# Side-chain replacements in a minibinder against a DUF424 protein

The target is a DUF424 domain-containing protein from the DPANN group of archaea, and the sequence used may represent a single domain. Its binding site consists largely of β-strands, bordered by loops and helical segments. The binder is an 80-residue, mostly helical miniprotein.

Target sequence: MIAKEHITTNNRLILTVCDKGIIGKKFETTDLKLDLSSDFYKGKEKTEKEIVKLFEQAYMINLVGQRSVELGLKSKIISKKDIIKIKDIPYVQAISSDS

Starting binder: DEELFRRVEAIGERVYERNKHKSEPFRSKNRYRAMAAMFAERESYNEFLREIEKELGLSPEEADKALRKFLKALIRAMRQ

Backbone model:
């Protein structure tokens, strides 16, 4: 999985996690466009353990792809109701619930 | 406070309109989804936060709290 970490000016972590196998691809329907070739998704490969630790720090989380979303579900940072599908690609955006 | 939330919303819409023509990784006809995706991008997020502080005269801590409340509502709305 590919993780991109952004720190805001008020010191908040925005974390984006994308499945490695879909990086660089574009998906489009009549209503939605997802461009995974964007620099926004260009991060570093990280292990599941490393990403789970980042989930604990993140203020906002964006998950793209089956494996990335499944990790979020297992870590209980998202729920199934939070998932949006884009041409069978699951996508989640969430803000940490508290603190 | 509904007045504070409404003022933050107006600022967010202006920042979104100003930046929506730039390249972004997620585009949607659903305005809530498009806005939520834009404010996940660090530069747009920082711009929005800065304008909240300046236009509303809020401390960094107050602006952070107001922005979080708006973003939570925006993300909830985009899921519907």
């Amino acid at each position: 999985m590919i993780a991109k970490e952004h720190i805001t000016t008020n010191n908040r972590l925005i974390l984006t996690v994308c499945d490695k196998g879909i990086i660089g691809k574009k998906f489009e329907t009549t209503d939605l466009k997802l461009d995974l070739s964007s620099d926004f998704y260009k991060g570093k490969e990280k292990t599941e353990k490393e990403i789970v630790k980042l989930f604990e720090q993140a203020y906002m989380i964006n998950l793209v792809g089956q494996r990335s979303v499944e990790l979020g579900l297992k870590s209980k940072i998202i729920s199934k109701k939070d998932i949006i599908k884009i041409k069978d690609i699951p996508y989640v955006q969430a803000i940490s619930s508290d603190s | 406070d509904e007045e504070l939330f409404r003022r933050v919303e107006a600022i967010g819409e202006r920042v979104y309109e100003r930046n929506k023509h730039k390249s972004e990784p997620f585009r949607s006809k659903n305005r809530y989804r498009a806005m939520a995706a834009m404010f996940a991008e660090r530069e747009s997020y920082n711009e929005f936060l800065r304008e909240i502080e300046k236009e509303l005269g809020l401390s960094p801590e107050e602006a952070d709290k107001a922005l979080r409340k708006f973003l939570k509502a925006l993300i909830r709305a985009m899921r519907q």

All structures here are modeled, so every effect on binding is a prediction rather than a measurement. Each variant carries one or two replacements in the incumbent, the best binder so far.

## 1. R42N

Binder R42, which begins helix 3, rests against target H6 and I7. With asparagine there, predicted binding is essentially unchanged, and the starting design remains the incumbent. N42 touches only H6, suggesting that the I7 contact is dispensable.

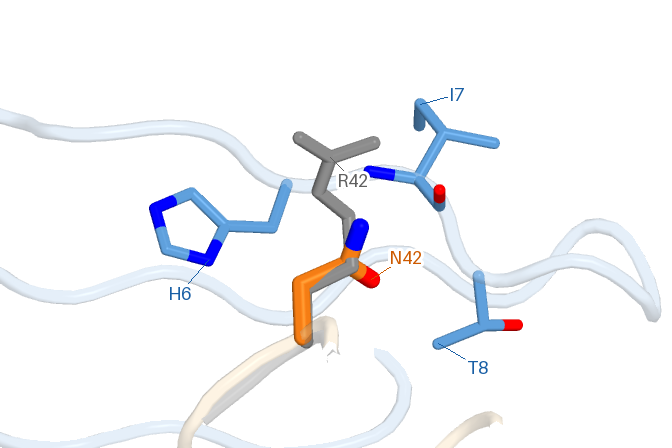
R42N beside target H6, I7 and T8, with the old side chain gray, the new one orange and target residues blue. Only one of the repeated predictions is pictured each time, with dashes for its possible hydrogen bonds; the text goes by what most predictions agree on, which may be fewer bonds.

## 2. R33N and L49G

Binder R33 in helix 2 grazes target L32 and I84, while L49 in helix 3 meets target N10. The variant ranks far worse. Neither new residue holds a contact, and binder D64 loses its hydrogen bond to N10. Glycine may destabilize the helix, but either replacement could be responsible.

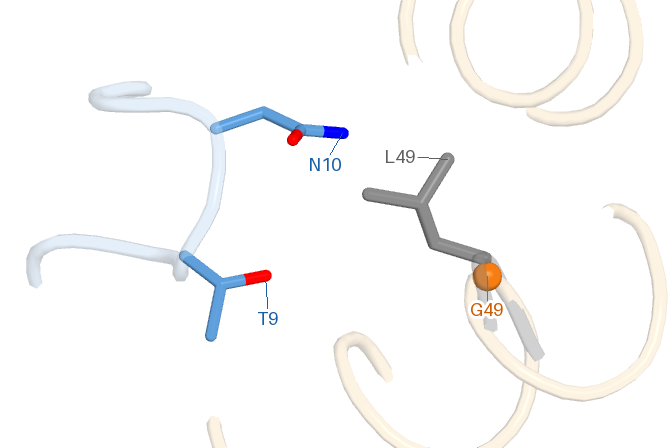
L49G near target T9 and N10.

## 3. L71I

In helix 4, binder L71 lies against target I95. Predicted affinity is lower with isoleucine. I71 keeps I95 and adds target M60, while binder M78 loses target I84. A β-branched side chain may fit this helix less well despite the added contact.

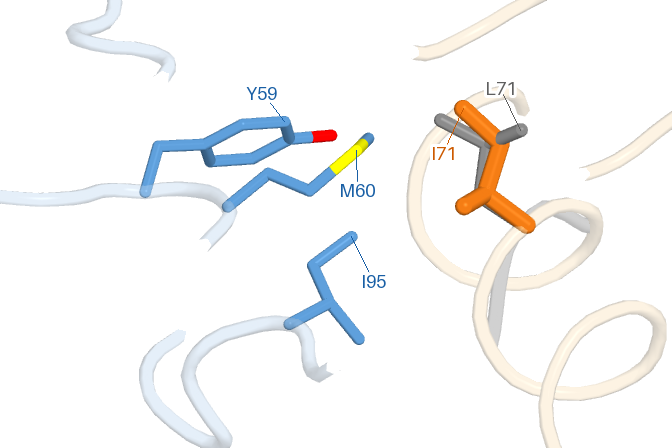
L71I with target Y59, M60 and I95.

## 4. R42P

Proline replaces the binder arginine that touches target H6 and I7. This variant ranks better and becomes the incumbent. P42 keeps only H6, and binder R68 gains target I95. Asparagine produced both changes without benefit, so the likelier explanation is that proline's ring steadies the start of helix 3.

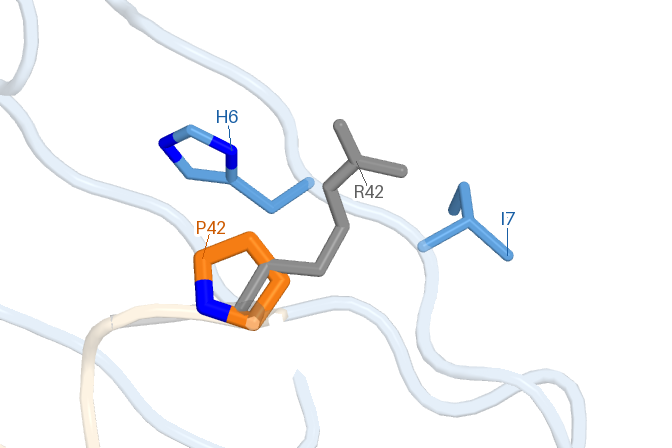
R42P beside target H6 and I7.

## 5. K29Y and A36V

Binder loop residue K29 hydrogen-bonds to the backbone of target T30 and D31, and the backbone of binder A36 in helix 2 bonds to target Q93. Predicted binding is about the same, so the incumbent stays. Y29 retains the D31 bond and leans on T30, while V36 touches Q93. New packing may offset the lost hydrogen bonds.

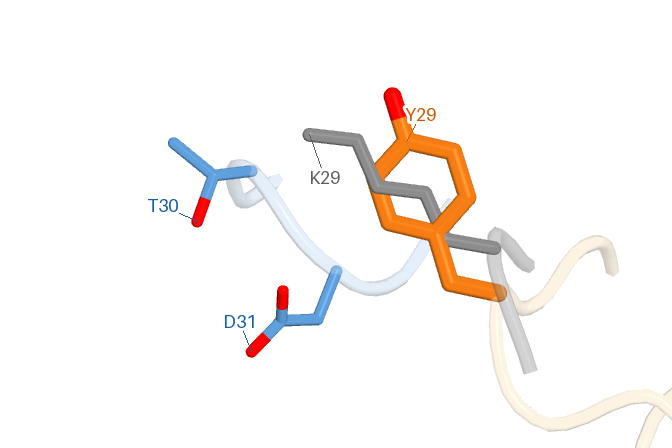
K29Y next to target T30 and D31.

## 6. R79Y

Near the end of helix 4, binder R79 forms a salt bridge with target D82 and a hydrogen bond to the backbone of target Q93. Tyrosine leaves predicted affinity similar and is not retained. It bonds to the backbone of both residues and touches target I84, apparently making up for the salt bridge.

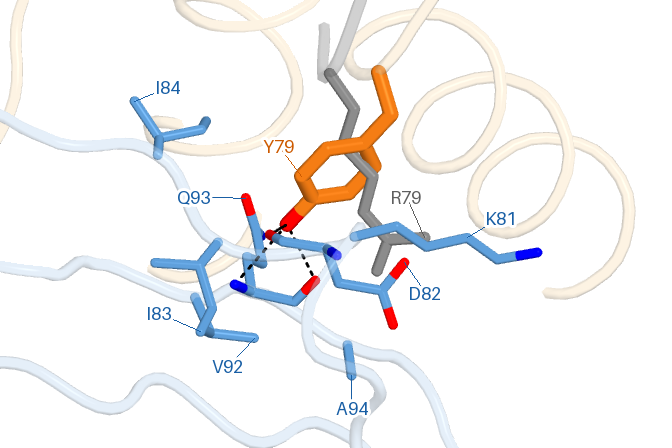
R79Y among target residues including D82, I84 and Q93.

## 7. R68I

Binder R68 in helix 4 lies across target Y59 and I95, hydrogen-bonds to the S96 backbone and pairs with D98. The isoleucine variant is predicted to bind far more weakly. Of these partners, only Y59 remains. A short, nonpolar side chain probably cannot replace arginine's reach and polar bonds to this target loop.

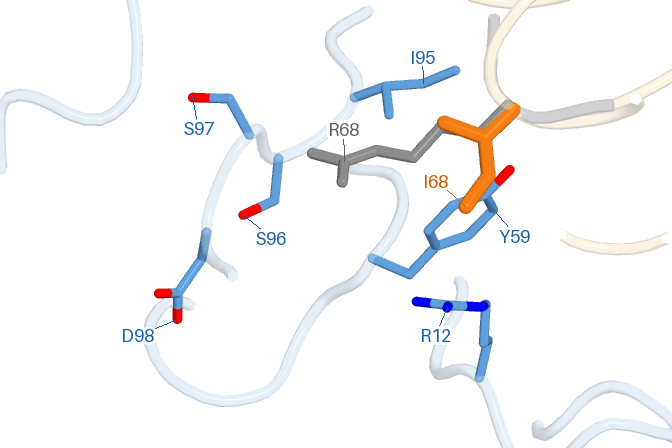
R68I with target residues including Y59, I95, S96 and D98.

## 8. P60E

Binder P60, early in helix 4, has no lasting contact with the target. Glutamate improves predicted binding, and the replacement joins R42P in the incumbent. E60 reaches target N10, and binder A40 now meets target F40. These contacts may contribute, as may a change in the helix backbone on removing proline.

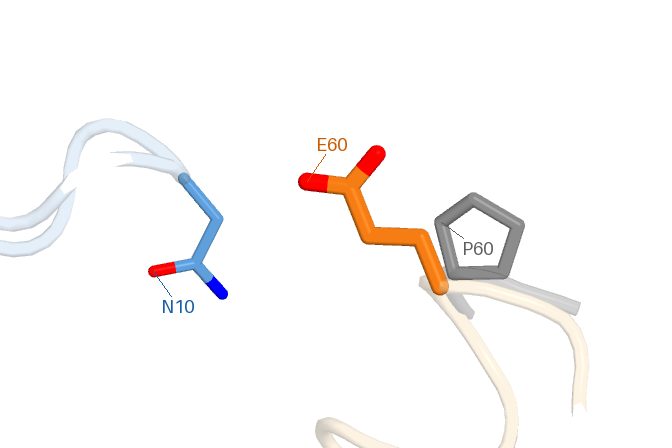
P60E near target N10.

## 9. A37G and K72R

Binder A37 in helix 2 brushes target Y91 and Q93, and K72 in helix 4 sits against target I95. Together, the replacements sharply reduce predicted binding. R72 keeps I95, G37 still skims Q93, and binder E41 loses target F40. These modest changes explain little, although glycine could loosen helix 2.

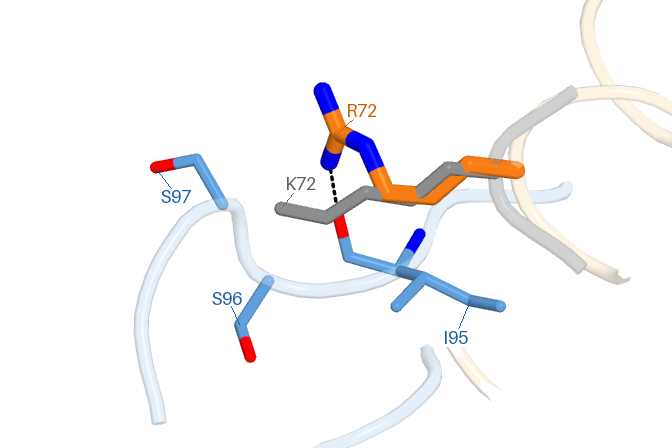
K72R alongside target I95, S96 and S97.

## 10. S28K and I75M

In the binder's strand, S28 bonds to the backbone of target D31 and touches target L32. Binder I75 in helix 4 covers target Q93 and I95. Predicted affinity is much lower for this pair. M75 adds target M60 and A94, but K28 disengages, and binder P25 loses target D35, F40 and Y41. Disruption around the strand plausibly outweighs the extra packing, though neither replacement is tested alone.

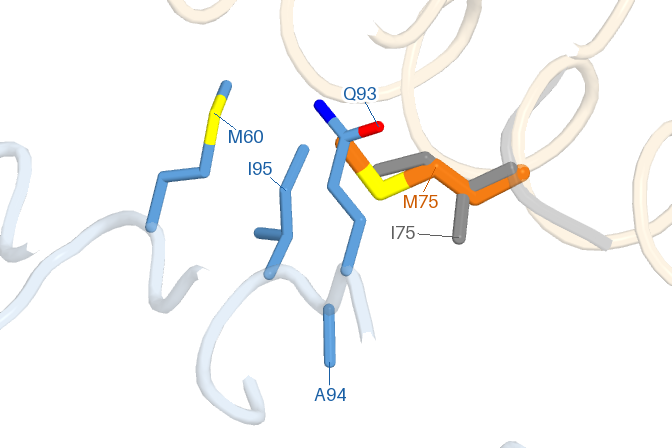
I75M facing target M60, Q93, A94 and I95.

## 11. M78L

Binder M78 in helix 4 contacts target Q93. With leucine, the design ranks far worse. L78 only grazes target I84 and Q93, and binder P25 shifts, losing its backbone bond to target D35. Methionine's flexible, unbranched chain may let the whole binder seat in a way that leucine does not.

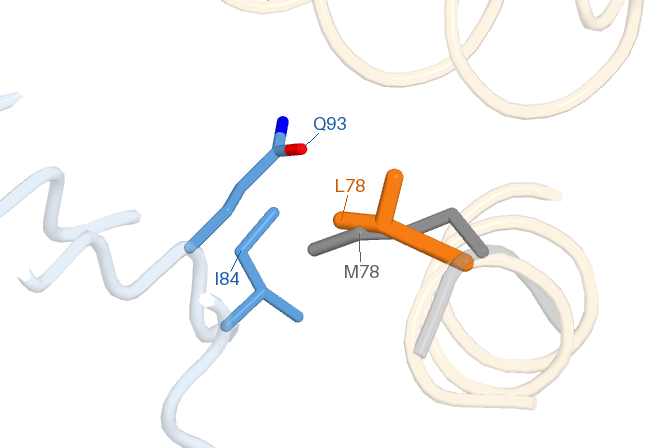
M78L near target I84 and Q93.

## 12. P42Q and R68F

Binder P42 touches target H6, while R68 contacts target Y59, I95 and D98 and bonds to the S96 and S97 backbone. Predicted binding is greatly reduced. Q42 gains hydrogen bonds to target H6 and I7, and F68 lies along the target loop without bonding to it. The result fits the polar requirement suggested by R68I, although losing P42 may also matter.

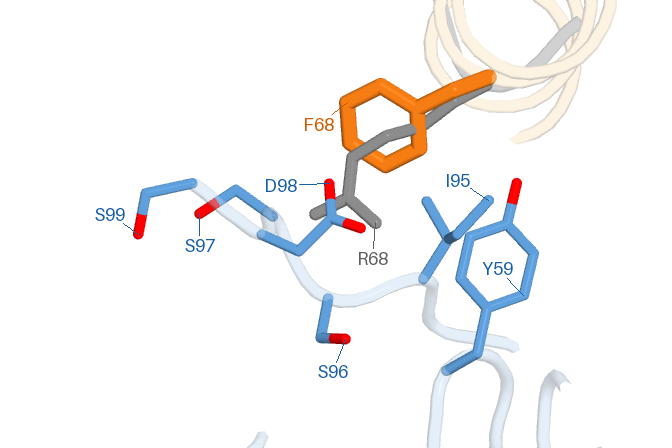
R68F with target Y59 and residues I95 through S99.

## 13. A37L

Binder A37 makes only glancing contact with target Y91 and Q93. The leucine variant is predicted to bind more weakly. L37 settles against Y91, but binder A40 loses target F40. The extra bulk may nudge helix 2 out of position.

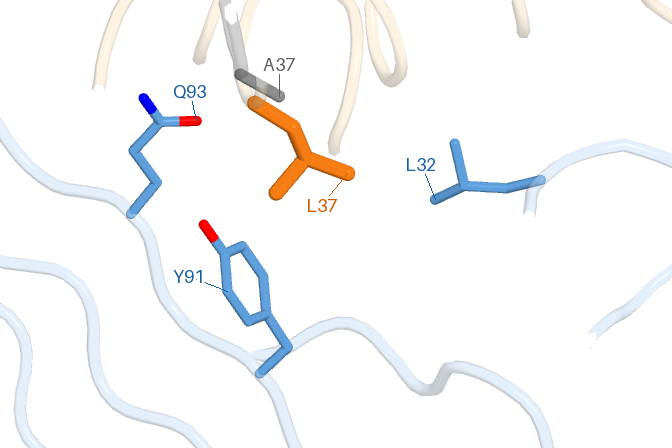
A37L beside target L32, Y91 and Q93.

## 14. A40I and R79N

Binder A40, at the end of helix 2, touches target F40, while R79 engages target D82 and Q93. The variant ranks about level with the incumbent, which is kept. I40 adds target I14, N62 and Q93, whereas N79 makes only a hydrogen bond to D82. A gain and a loss may cancel, or both replacements may be neutral.

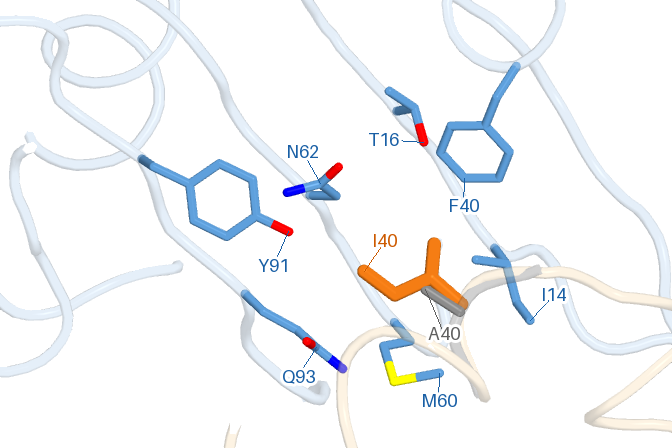
A40I among target residues including I14, F40, N62 and Q93.

## 15. F26L and S44Y

Binder F26 in the strand nestles against target L32, I86 and Y91, whereas S44 in helix 3 does not engage the target. Predicted affinity is higher, and both replacements enter the incumbent. L26 contacts target L32 and L34, while Y44 stays outside the interface. Leucine may suit the neighboring target strand, but an indirect effect of Y44 cannot be excluded.

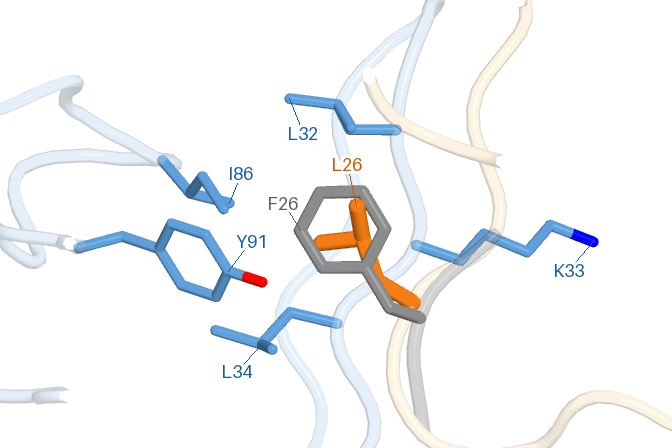
F26L with target L32, K33, L34, I86 and Y91.

## 16. I75V

Binder I75 rests on target Q93 and I95. Shortening it to valine leaves predicted binding effectively unchanged, and the incumbent stands. V75 keeps both partners, so the missing methyl group appears to contribute little.

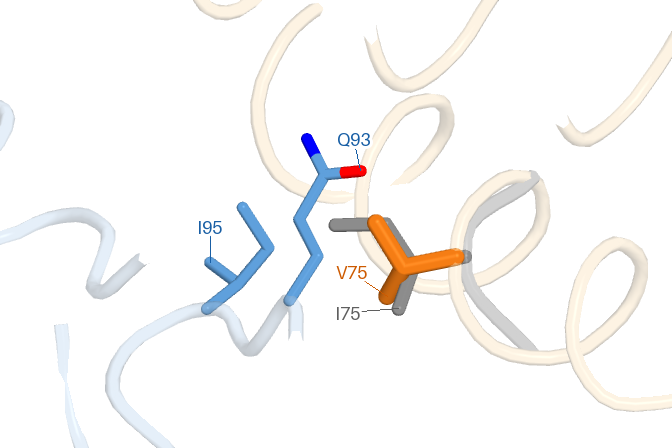
I75V next to target Q93 and I95.

## 17. R7K

Binder R7 lies in helix 1, away from the target. Lysine ranks about the same and is not carried forward. It also makes no contact, and a conservative replacement this remote probably has little influence on the interface.

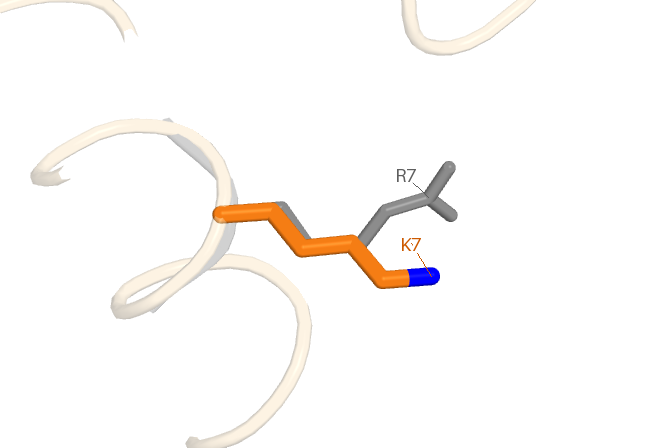
R7K, with no target residue close enough to draw.

## The final design and what the predictions favor

The best design is variant 15, which combines F26L, R42P, S44Y and P60E. It ranks far better than the starting binder, and its interface is predicted with confidence.

Final binder: DEELFRRVEAIGERVYERNKHKSEPLRSKNRYRAMAAMFAEPEYYNEFLREIEKELGLSEEEADKALRKFLKALIRAMRQ

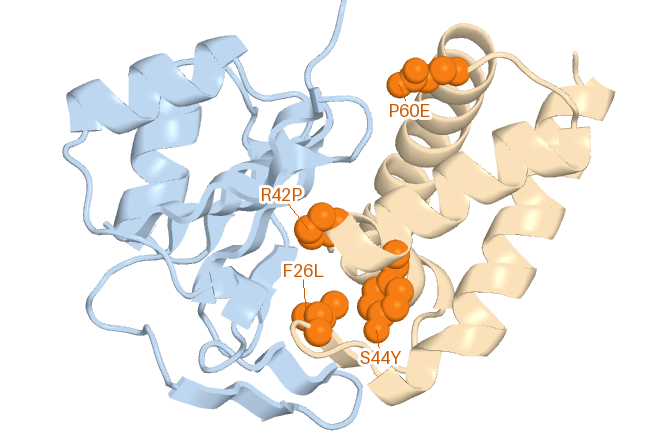
The final complex, with the target pale blue, the binder pale orange and side chains that differ from the start as orange spheres.

The predictions favor a binder whose P25, R27 and K29 pair backbone to backbone with target D35, K33 and D31, with a hydrophobic residue at 26 against target L32. In helix 3, they favor proline at 42, while binder Y45 meets target T8, I14 and Y59, and binder N46 bonds to target T9.

Helix 4 appears to need a long, positively charged hydrogen-bond donor at 68 for the target's S96–D98 loop. It also supplies D64 to pair with target R12, and nonpolar side chains over target Q93 and I95: leucine at 71, isoleucine or valine at 75, and methionine at 78. Glutamate is preferred to proline at 60, although its contact with target N10 does not persist in the final model. Position 79 accepts arginine or tyrosine.

The models disfavor nonpolar residues at 68, leucine at 37, and the seemingly conservative L71I and M78L. Glycine in the helices and the S28K and I75M pair also warrant caution, though that evidence comes only from double replacements. Extra contacts alone do not ensure higher predicted affinity, especially when existing ones are displaced.